The binder covers a mixed surface on a GCN5-related N-acetyltransferase from Paenibacillus: a helix bearing aromatic and basic side chains, neighbouring strands, and a loop with hydrophobic and acidic residues.

Target sequence: MKKIEDAFEPFPELETDRTRLRRIRWDDLEDMYDYCSVPEVSKYTVWDVHQSRDDTRRFIEFIMQRYDQQKVGPWGIEDKQSGALIGTCSFIQWDNRSQKAELGYVLSNRYWNRGYMTEAIGRVIEFGFNRLQLVRIEAKCHPDNAGSFRVMEKTGMKQEGRLRSYLKVKDRFEDILIYSILNPSLVQN

Starting minibinder, 67 residues: MTKEEVKKLIIDALFSGDYEDVKKTARKLGLTDFQEQRFIDYISYYQMKPWSPEKKANIIYNIFFSN

Co-folded model of the target and the binder:
Amino acid sequence: MKKIEDAFEPFPELETDRTRLRRIRWDDLEDMYDYCSVPEVSKYTVWDVHQSRDDTRRFIEFIMQRYDQQKVGPWGIEDKQSGALIGTCSFIQWDNRSQKAELGYVLSNRYWNRGYMTEAIGRVIEFGFNRLQLVRIEAKCHPDNAGSFRVMEKTGMKQEGRLRSYLKVKDRFEDILIYSILNPSLVQN
Amino acid sequence: MTKEEVKKLIIDALFSGDYEDVKKTARKLGLTDFQEQRFIDYISYYQMKPWSPEKKANIIYNIFFSN
Repeated sequence: MKKIEDAFEPFPELETDRTRLRRIRWDDLEDMYDYCSVPEVSKYTVWDVHQSRDDTRRFIEFIMQRYDQQKVGPWGIEDKQSGALIGTCSFIQWDNRSQKAELGYVLSNRYWNRGYMTEAIGRVIEFGFNRLQLVRIEAKCHPDNAGSFRVMEKTGMKQEGRLRSYLKVKDRFEDILIYSILNPSLVQN
Repeated sequence: MTKEEVKKLIIDALFSGDYEDVKKTARKLGLTDFQEQRFIDYISYYQMKPWSPEKKANIIYNIFFSN
């Protein structure tokens, strides 16, 4: 497989025991607004909670355009039992030359601490290594976001560093943790 | 380039997930090699934030081109 984008046509739906990883749809708007409007979900990000469904609609518009033009876009995480959209996971940036990608993800606060994100991310890492032949997958989070870096650790990622005053966010310079996992089939020890 | 032209290029970069596209944008904007890596990291950070592309571009514009 020559380019990461090629594996996204058709969009690669994935499954785990409790979730479907699928394209985001317009009828996900209410479920997405439900968690994007909760301050705890955005606590360790620099963005304001969604103040109205219009904010959520604009975000979904961005996602739909990305599916159309770039092929690579986020998975919506659907809970099989309820049928609800409970979060997203995405390769938010990738480098075909280096065969690496960066993961980003968010989960509804209603589903925290129940293993849902670990389950979904584990499947996406497997896809990235086996289908996309990625050598390296990265993820970043705020040092205080233990929920996020625990997911990284449970899926086998290792911390590579704490980048001090790495990004300026709302007039503050924030530290960022960087984690990675290497494809055991492709990496020389 | 005008402010609006710069913001349009930032929006295009936000839309792309490909490192090479984002690097080309940084060079077109006249960023130094050092600023280029910072630009790439900001694009990655804001890309999937649940905001409009215009809001994201305004933030990034202010980081590199305000003052």

All structures and outcomes here are computed predictions, and none comes from an experiment. Each design mutates the best one so far, called the reference, and is compared with it.

## Design 1: S44K, Q47N

Binder S44 hydrogen-bonds to target E102, and binder Q47 to target R66 and the I92 backbone. What do S44K and Q47N do?

Result: The design ranks lower and is dropped. K44 forms a salt bridge with target E102 but sits near target K140, while N47 loses both hydrogen bonds. Repulsion and lost bonds may outweigh the bridge.

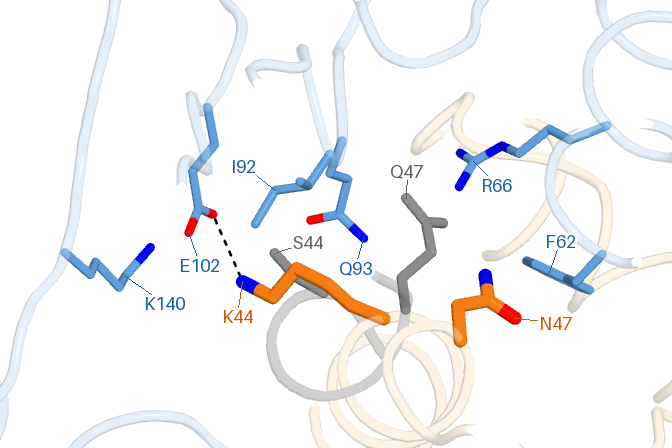
S44K and Q47N (old side chains gray, new orange) with target R66, I92, E102 and K140 (blue). In every panel, a dashed line is a polar contact in that particular model; the text counts only contacts that most of the models share.

## Design 2: F15L, P50L

Binder F15 lies against target F62, Q65 and R66, and binder P50 against target C36, W47, H50 and F59. How do two leucines compare?

Result: This is a poorer predicted binder, so the reference stays. L15 keeps only target F62, and L50 loses target C36 and W47. Proline's rigid ring probably shapes the binder loop to fit there.

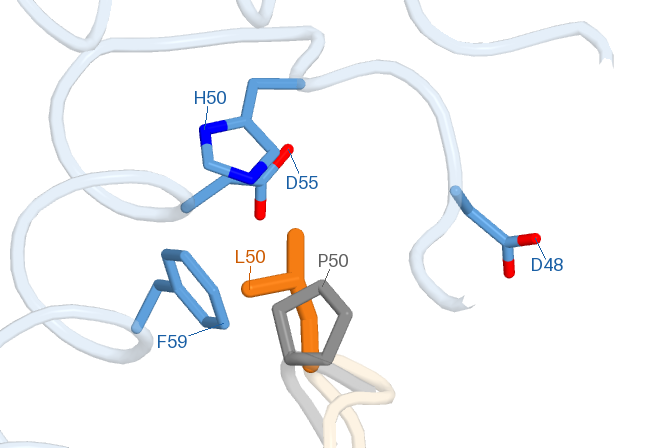
P50L with target H50, D55 and F59, the old binder overlaid on the new pose.

## Design 3: Y45I, K55D

Binder Y45 touches target V46, L167 and V169, while binder K55 makes a salt bridge with target D48. What follows from Y45I and K55D?

Result: The pair is predicted to diminish binding and is discarded. I45 loses target V169, and D55 has no lasting contact. Removing the positive partner of target D48 is a plausible cost.

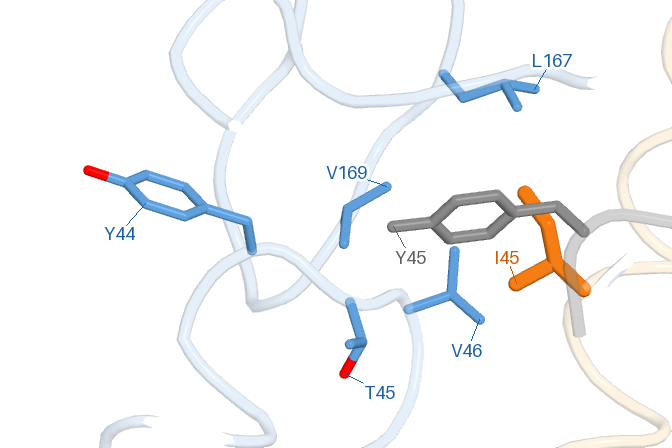
Y45I with target V46, L167 and V169.

## Design 4: S44A, Q47N

Binder S44 contacts target Q93 and E102, and binder Q47 links target R66 and I92. What if Q47N comes with S44A?

Result: It ranks higher and becomes the reference. A44 rests against target Q93, and N47 hydrogen-bonds to target R66 and touches I92. Only position 44 differs from Design 1, so alanine outranks lysine, perhaps by keeping bulk and charge away from target K140.

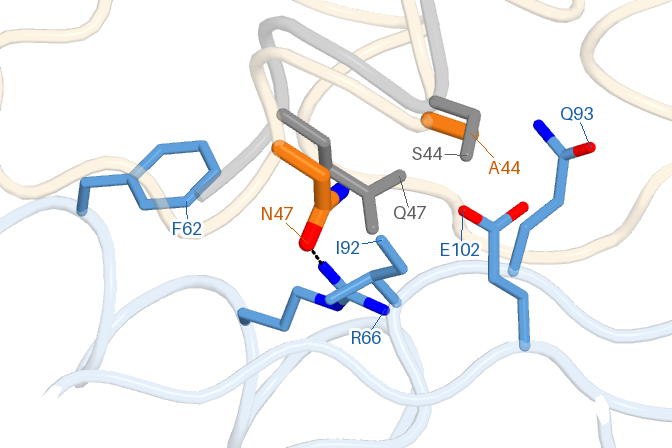
S44A and Q47N with target R66, I92, Q93 and E102.

## Design 5: P50R, W51Y

In the binder loop, P50 touches target C36 and F59 and bonds through its backbone to target H50, while W51 contacts target D48. How do P50R and W51Y fare?

Result: The design ranks far lower and is dropped. It cannot be placed reliably on the target, so its contacts are unknown. A long, charged arginine probably suits proline's hydrophobic site badly, though W51Y may contribute.

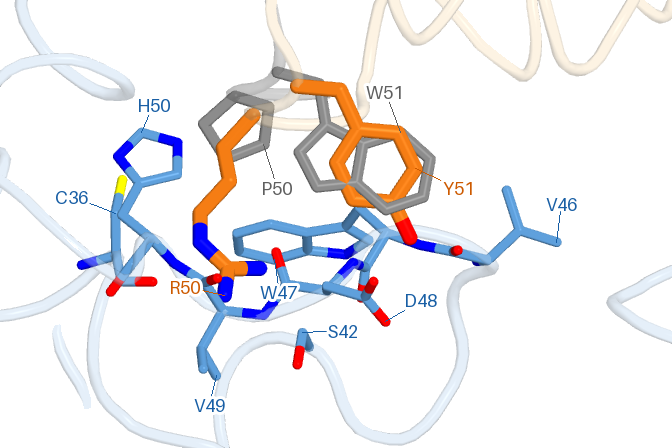
P50R and W51Y overlaid on the earlier pose, with target C36, W47, D48 and H50.

## Design 6: Y45V, N47K

Binder Y45 now touches target L167, and binder N47 hydrogen-bonds to target R66. What comes of Y45V with N47K?

Result: Predicted binding diminishes, and the reference holds. The binder shifts, V45 meets target V46, and K47 lies near target R66. Trading a hydrogen bond for adjacent positive charges is a likely penalty.

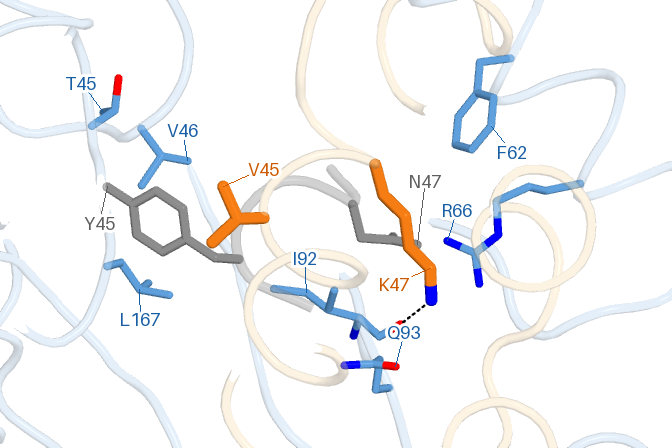
N47K and Y45V with target V46, R66, I92 and L167.

## Design 7: F15L, D18N

Binder F15 covers target F62, Q65, R66 and Q69, and binder D18 sits near the similarly charged target E5. What is the effect of F15L and D18N?

Result: They give a better predicted binder and are both kept. L15 retains those contacts except target Q69, and N18 hydrogen-bonds to target E5, plausibly relieving repulsion. Leucine seems acceptable at 15, which casts suspicion on P50L in Design 2.

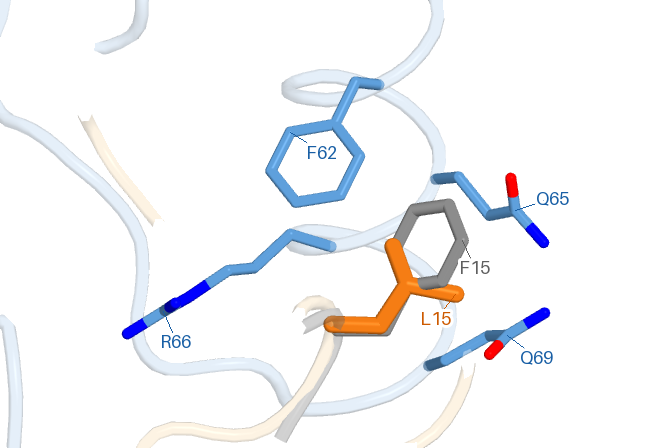
F15L with target F62, Q65, R66 and Q69.

## Design 8: D41R, W51Q

D41, in the binder's third helix, hydrogen-bonds to target Y166, and binder W51 leans on target W47 and D48. Where do D41R and W51Q rank?

Result: The pair ranks higher and is carried forward. R41 bonds to the backbone of target Y166, and Q51 still touches target W47. Arginine is a good donor to backbone oxygens, but these modest contact changes leave the gain unexplained.

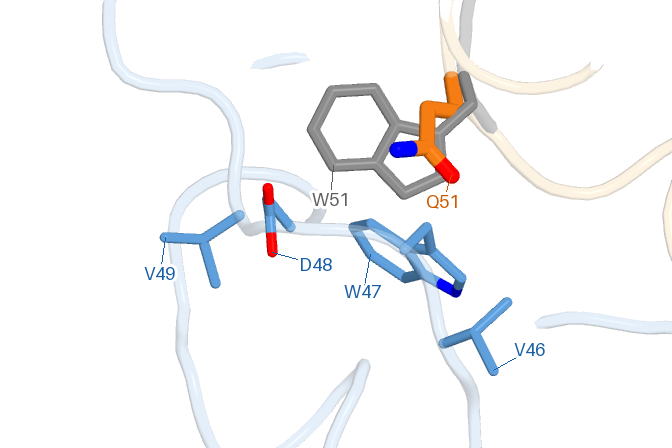
W51Q with target W47 and D48.

## Design 9: Y45L, P53K

Binder Y45 meets target V46 and L167, and P53, in the binder's fourth helix, rests on target F62. What happens with Y45L and P53K?

Result: This is a far poorer predicted binder, with no dependable placement, and is discarded. Lysine may be a poor substitute for a compact ring against phenylalanine, though the two mutations cannot be separated.

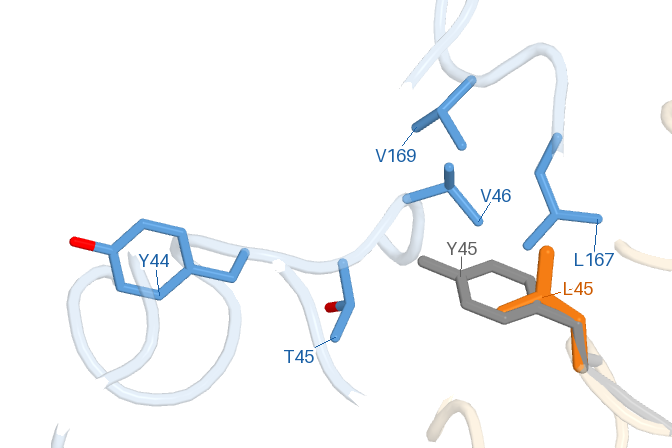
Y45L overlaid on the earlier pose, with target V46, L167 and V169.

## Design 10: I40M, Q51R

The backbone of binder I40 hydrogen-bonds to target Q93, and binder Q51 touches target W47. How do I40M and Q51R change the prediction?

Result: They are predicted to diminish binding greatly, so the reference stays. Yet M40 keeps its bond, and R51 adds hydrogen bonds to target W47 and H50. The contacts do not explain the fall.

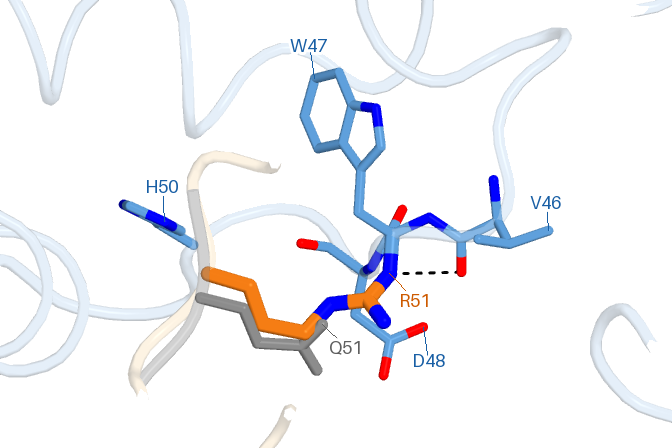
Q51R with target W47, D48 and H50.

## Design 11: L15Y, G17I

Binder L15 touches target F62, Q65 and R66, and binder G17 pairs backbone to backbone with target W94. What do the larger residues of L15Y and G17I bring?

Result: The design ranks about level and is not adopted. Y15 hydrogen-bonds to target Q65, and I17 spreads along target F91 to W94. Hydrogen bonds from binder I40 and N47 to that strand disappear, possibly cancelling the gains.

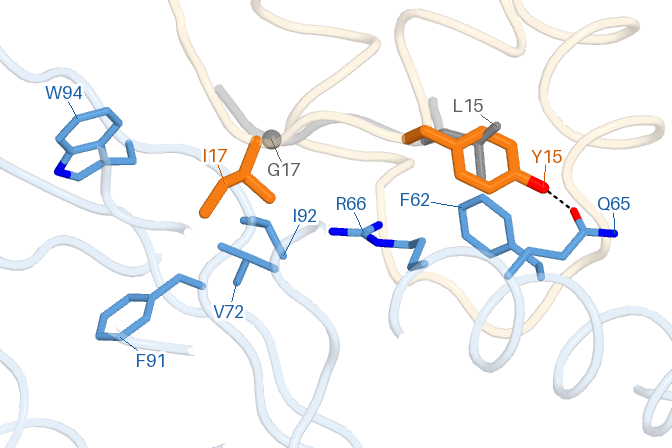
G17I and L15Y with target Q65, V72, F91 and W94.

## Design 12: Y45A, K49Q

Binder Y45 contacts target V46 and L167, and binder K49 lies along target T45 and W47. How does a design with Y45A and K49Q compare?

Result: The mutations are predicted to boost binding, giving a new reference. A45 still reaches target L167, Q49 hydrogen-bonds to target W47, and binder P50 gains target V106. The new bond, the reduced bulk or both may help the loop settle.

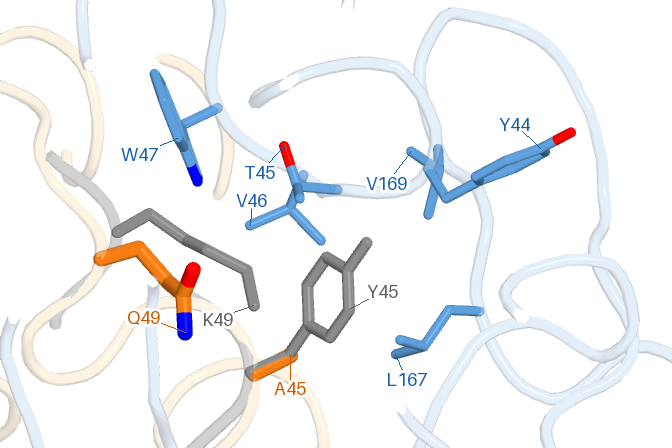
K49Q and Y45A with target V46, W47 and L167.

## Design 13: E20D, E54Q

Binder E20 is near the acidic target D95, and binder E54 only grazes target R58. What do E20D and E54Q do?

Result: Predicted binding is essentially unchanged, and the reference remains. D20 forms a salt bridge with target R97 but stays near target D95, so attraction and repulsion may balance. Q54 makes no persistent contact.

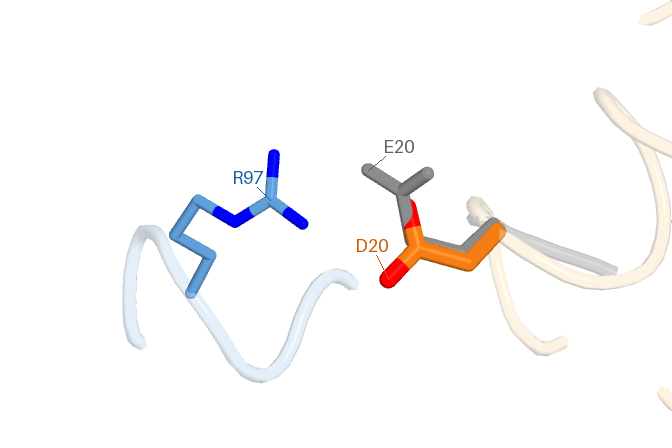
E20D with target R97.

## Design 14: A45E, K55R

Binder A45 touches target L167, and binder K55 pairs with target D48. What follows from A45E and K55R?

Result: The design ranks lower and is set aside. R55 preserves the salt bridge, whereas E45 brings negative charge near target E102. Binder R41 now pairs with target E102 but crowds target K140 and loses its bond to Y166. The added acid seems the likelier cause.

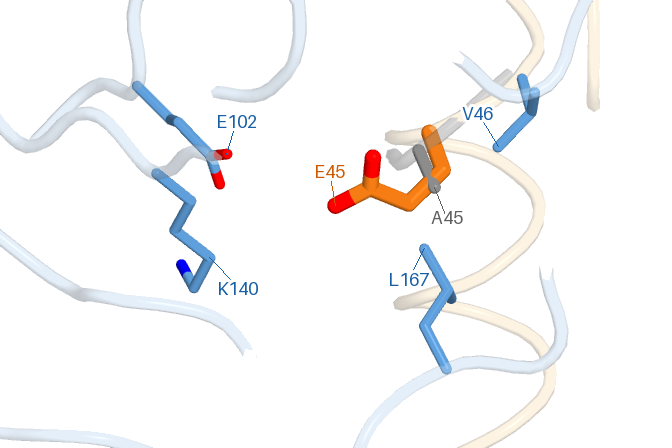
A45E with target E102, K140 and L167.

## Design 15: Y46L, N47Q

Binder Y46 rests on target V46, and binder N47 hydrogen-bonds to target R66 and the I92 backbone. How do Y46L and N47Q fare?

Result: They make a poorer predicted binder and are not kept. Both new residues retain those contacts, but binder M48 changes partners and binder L15 loses a backbone bond to target R66. The longer glutamine may displace its neighbours, although Y46L could also matter.

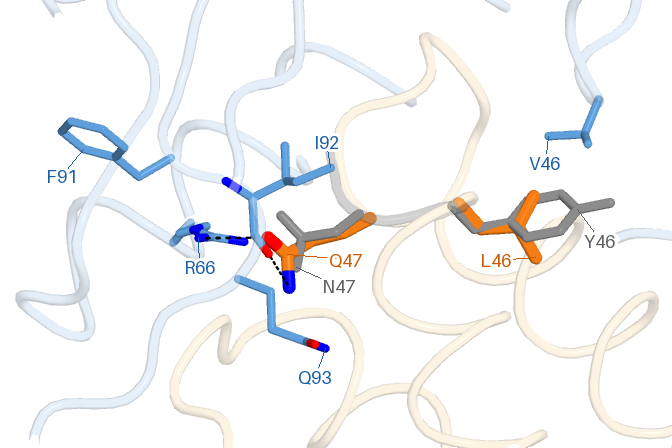
N47Q and Y46L with target V46, R66 and I92.

## What the target wants

Design 12 is the best overall and ranks far higher than the start. It carries F15L, D18N, D41R, S44A, Y45A, Q47N, K49Q and W51Q.

Final sequence: MTKEEVKKLIIDALLSGNYEDVKKTARKLGLTDFQEQRFIRYIAAYNMQPQSPEKKANIIYNIFFSN

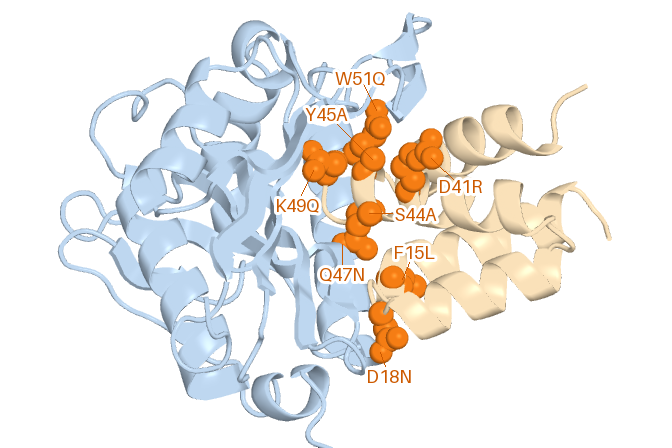
The final complex, with the target pale blue, the binder pale orange and the mutated side chains as orange spheres.

Because mutations came in pairs, most single-residue preferences are inferences. Against the target helix, the predictions favor nonpolar side chains: binder L15, M48 and P53 around target F62, and binder P50 among target F59, C36 and W47. Along the strands, binder G17 and Y19 pair with the backbone of target W94, while binder R41 and Y42 bond to the backbones of target Y166 and K168.

The predictions also favor neutral amides at binder positions 18, 47, 49 and 51, facing target E5, R66 and, for the last two, W47. Small alanines suit binder 44 and 45, and a positive side chain at 55 complements target D48.

They disfavor designs that replace binder P50 or P53, put lysine at 44 or 47, place an acid at 45 or 55, or combine I40M with Q51R. Extra contacts alone do not make a better predicted binder.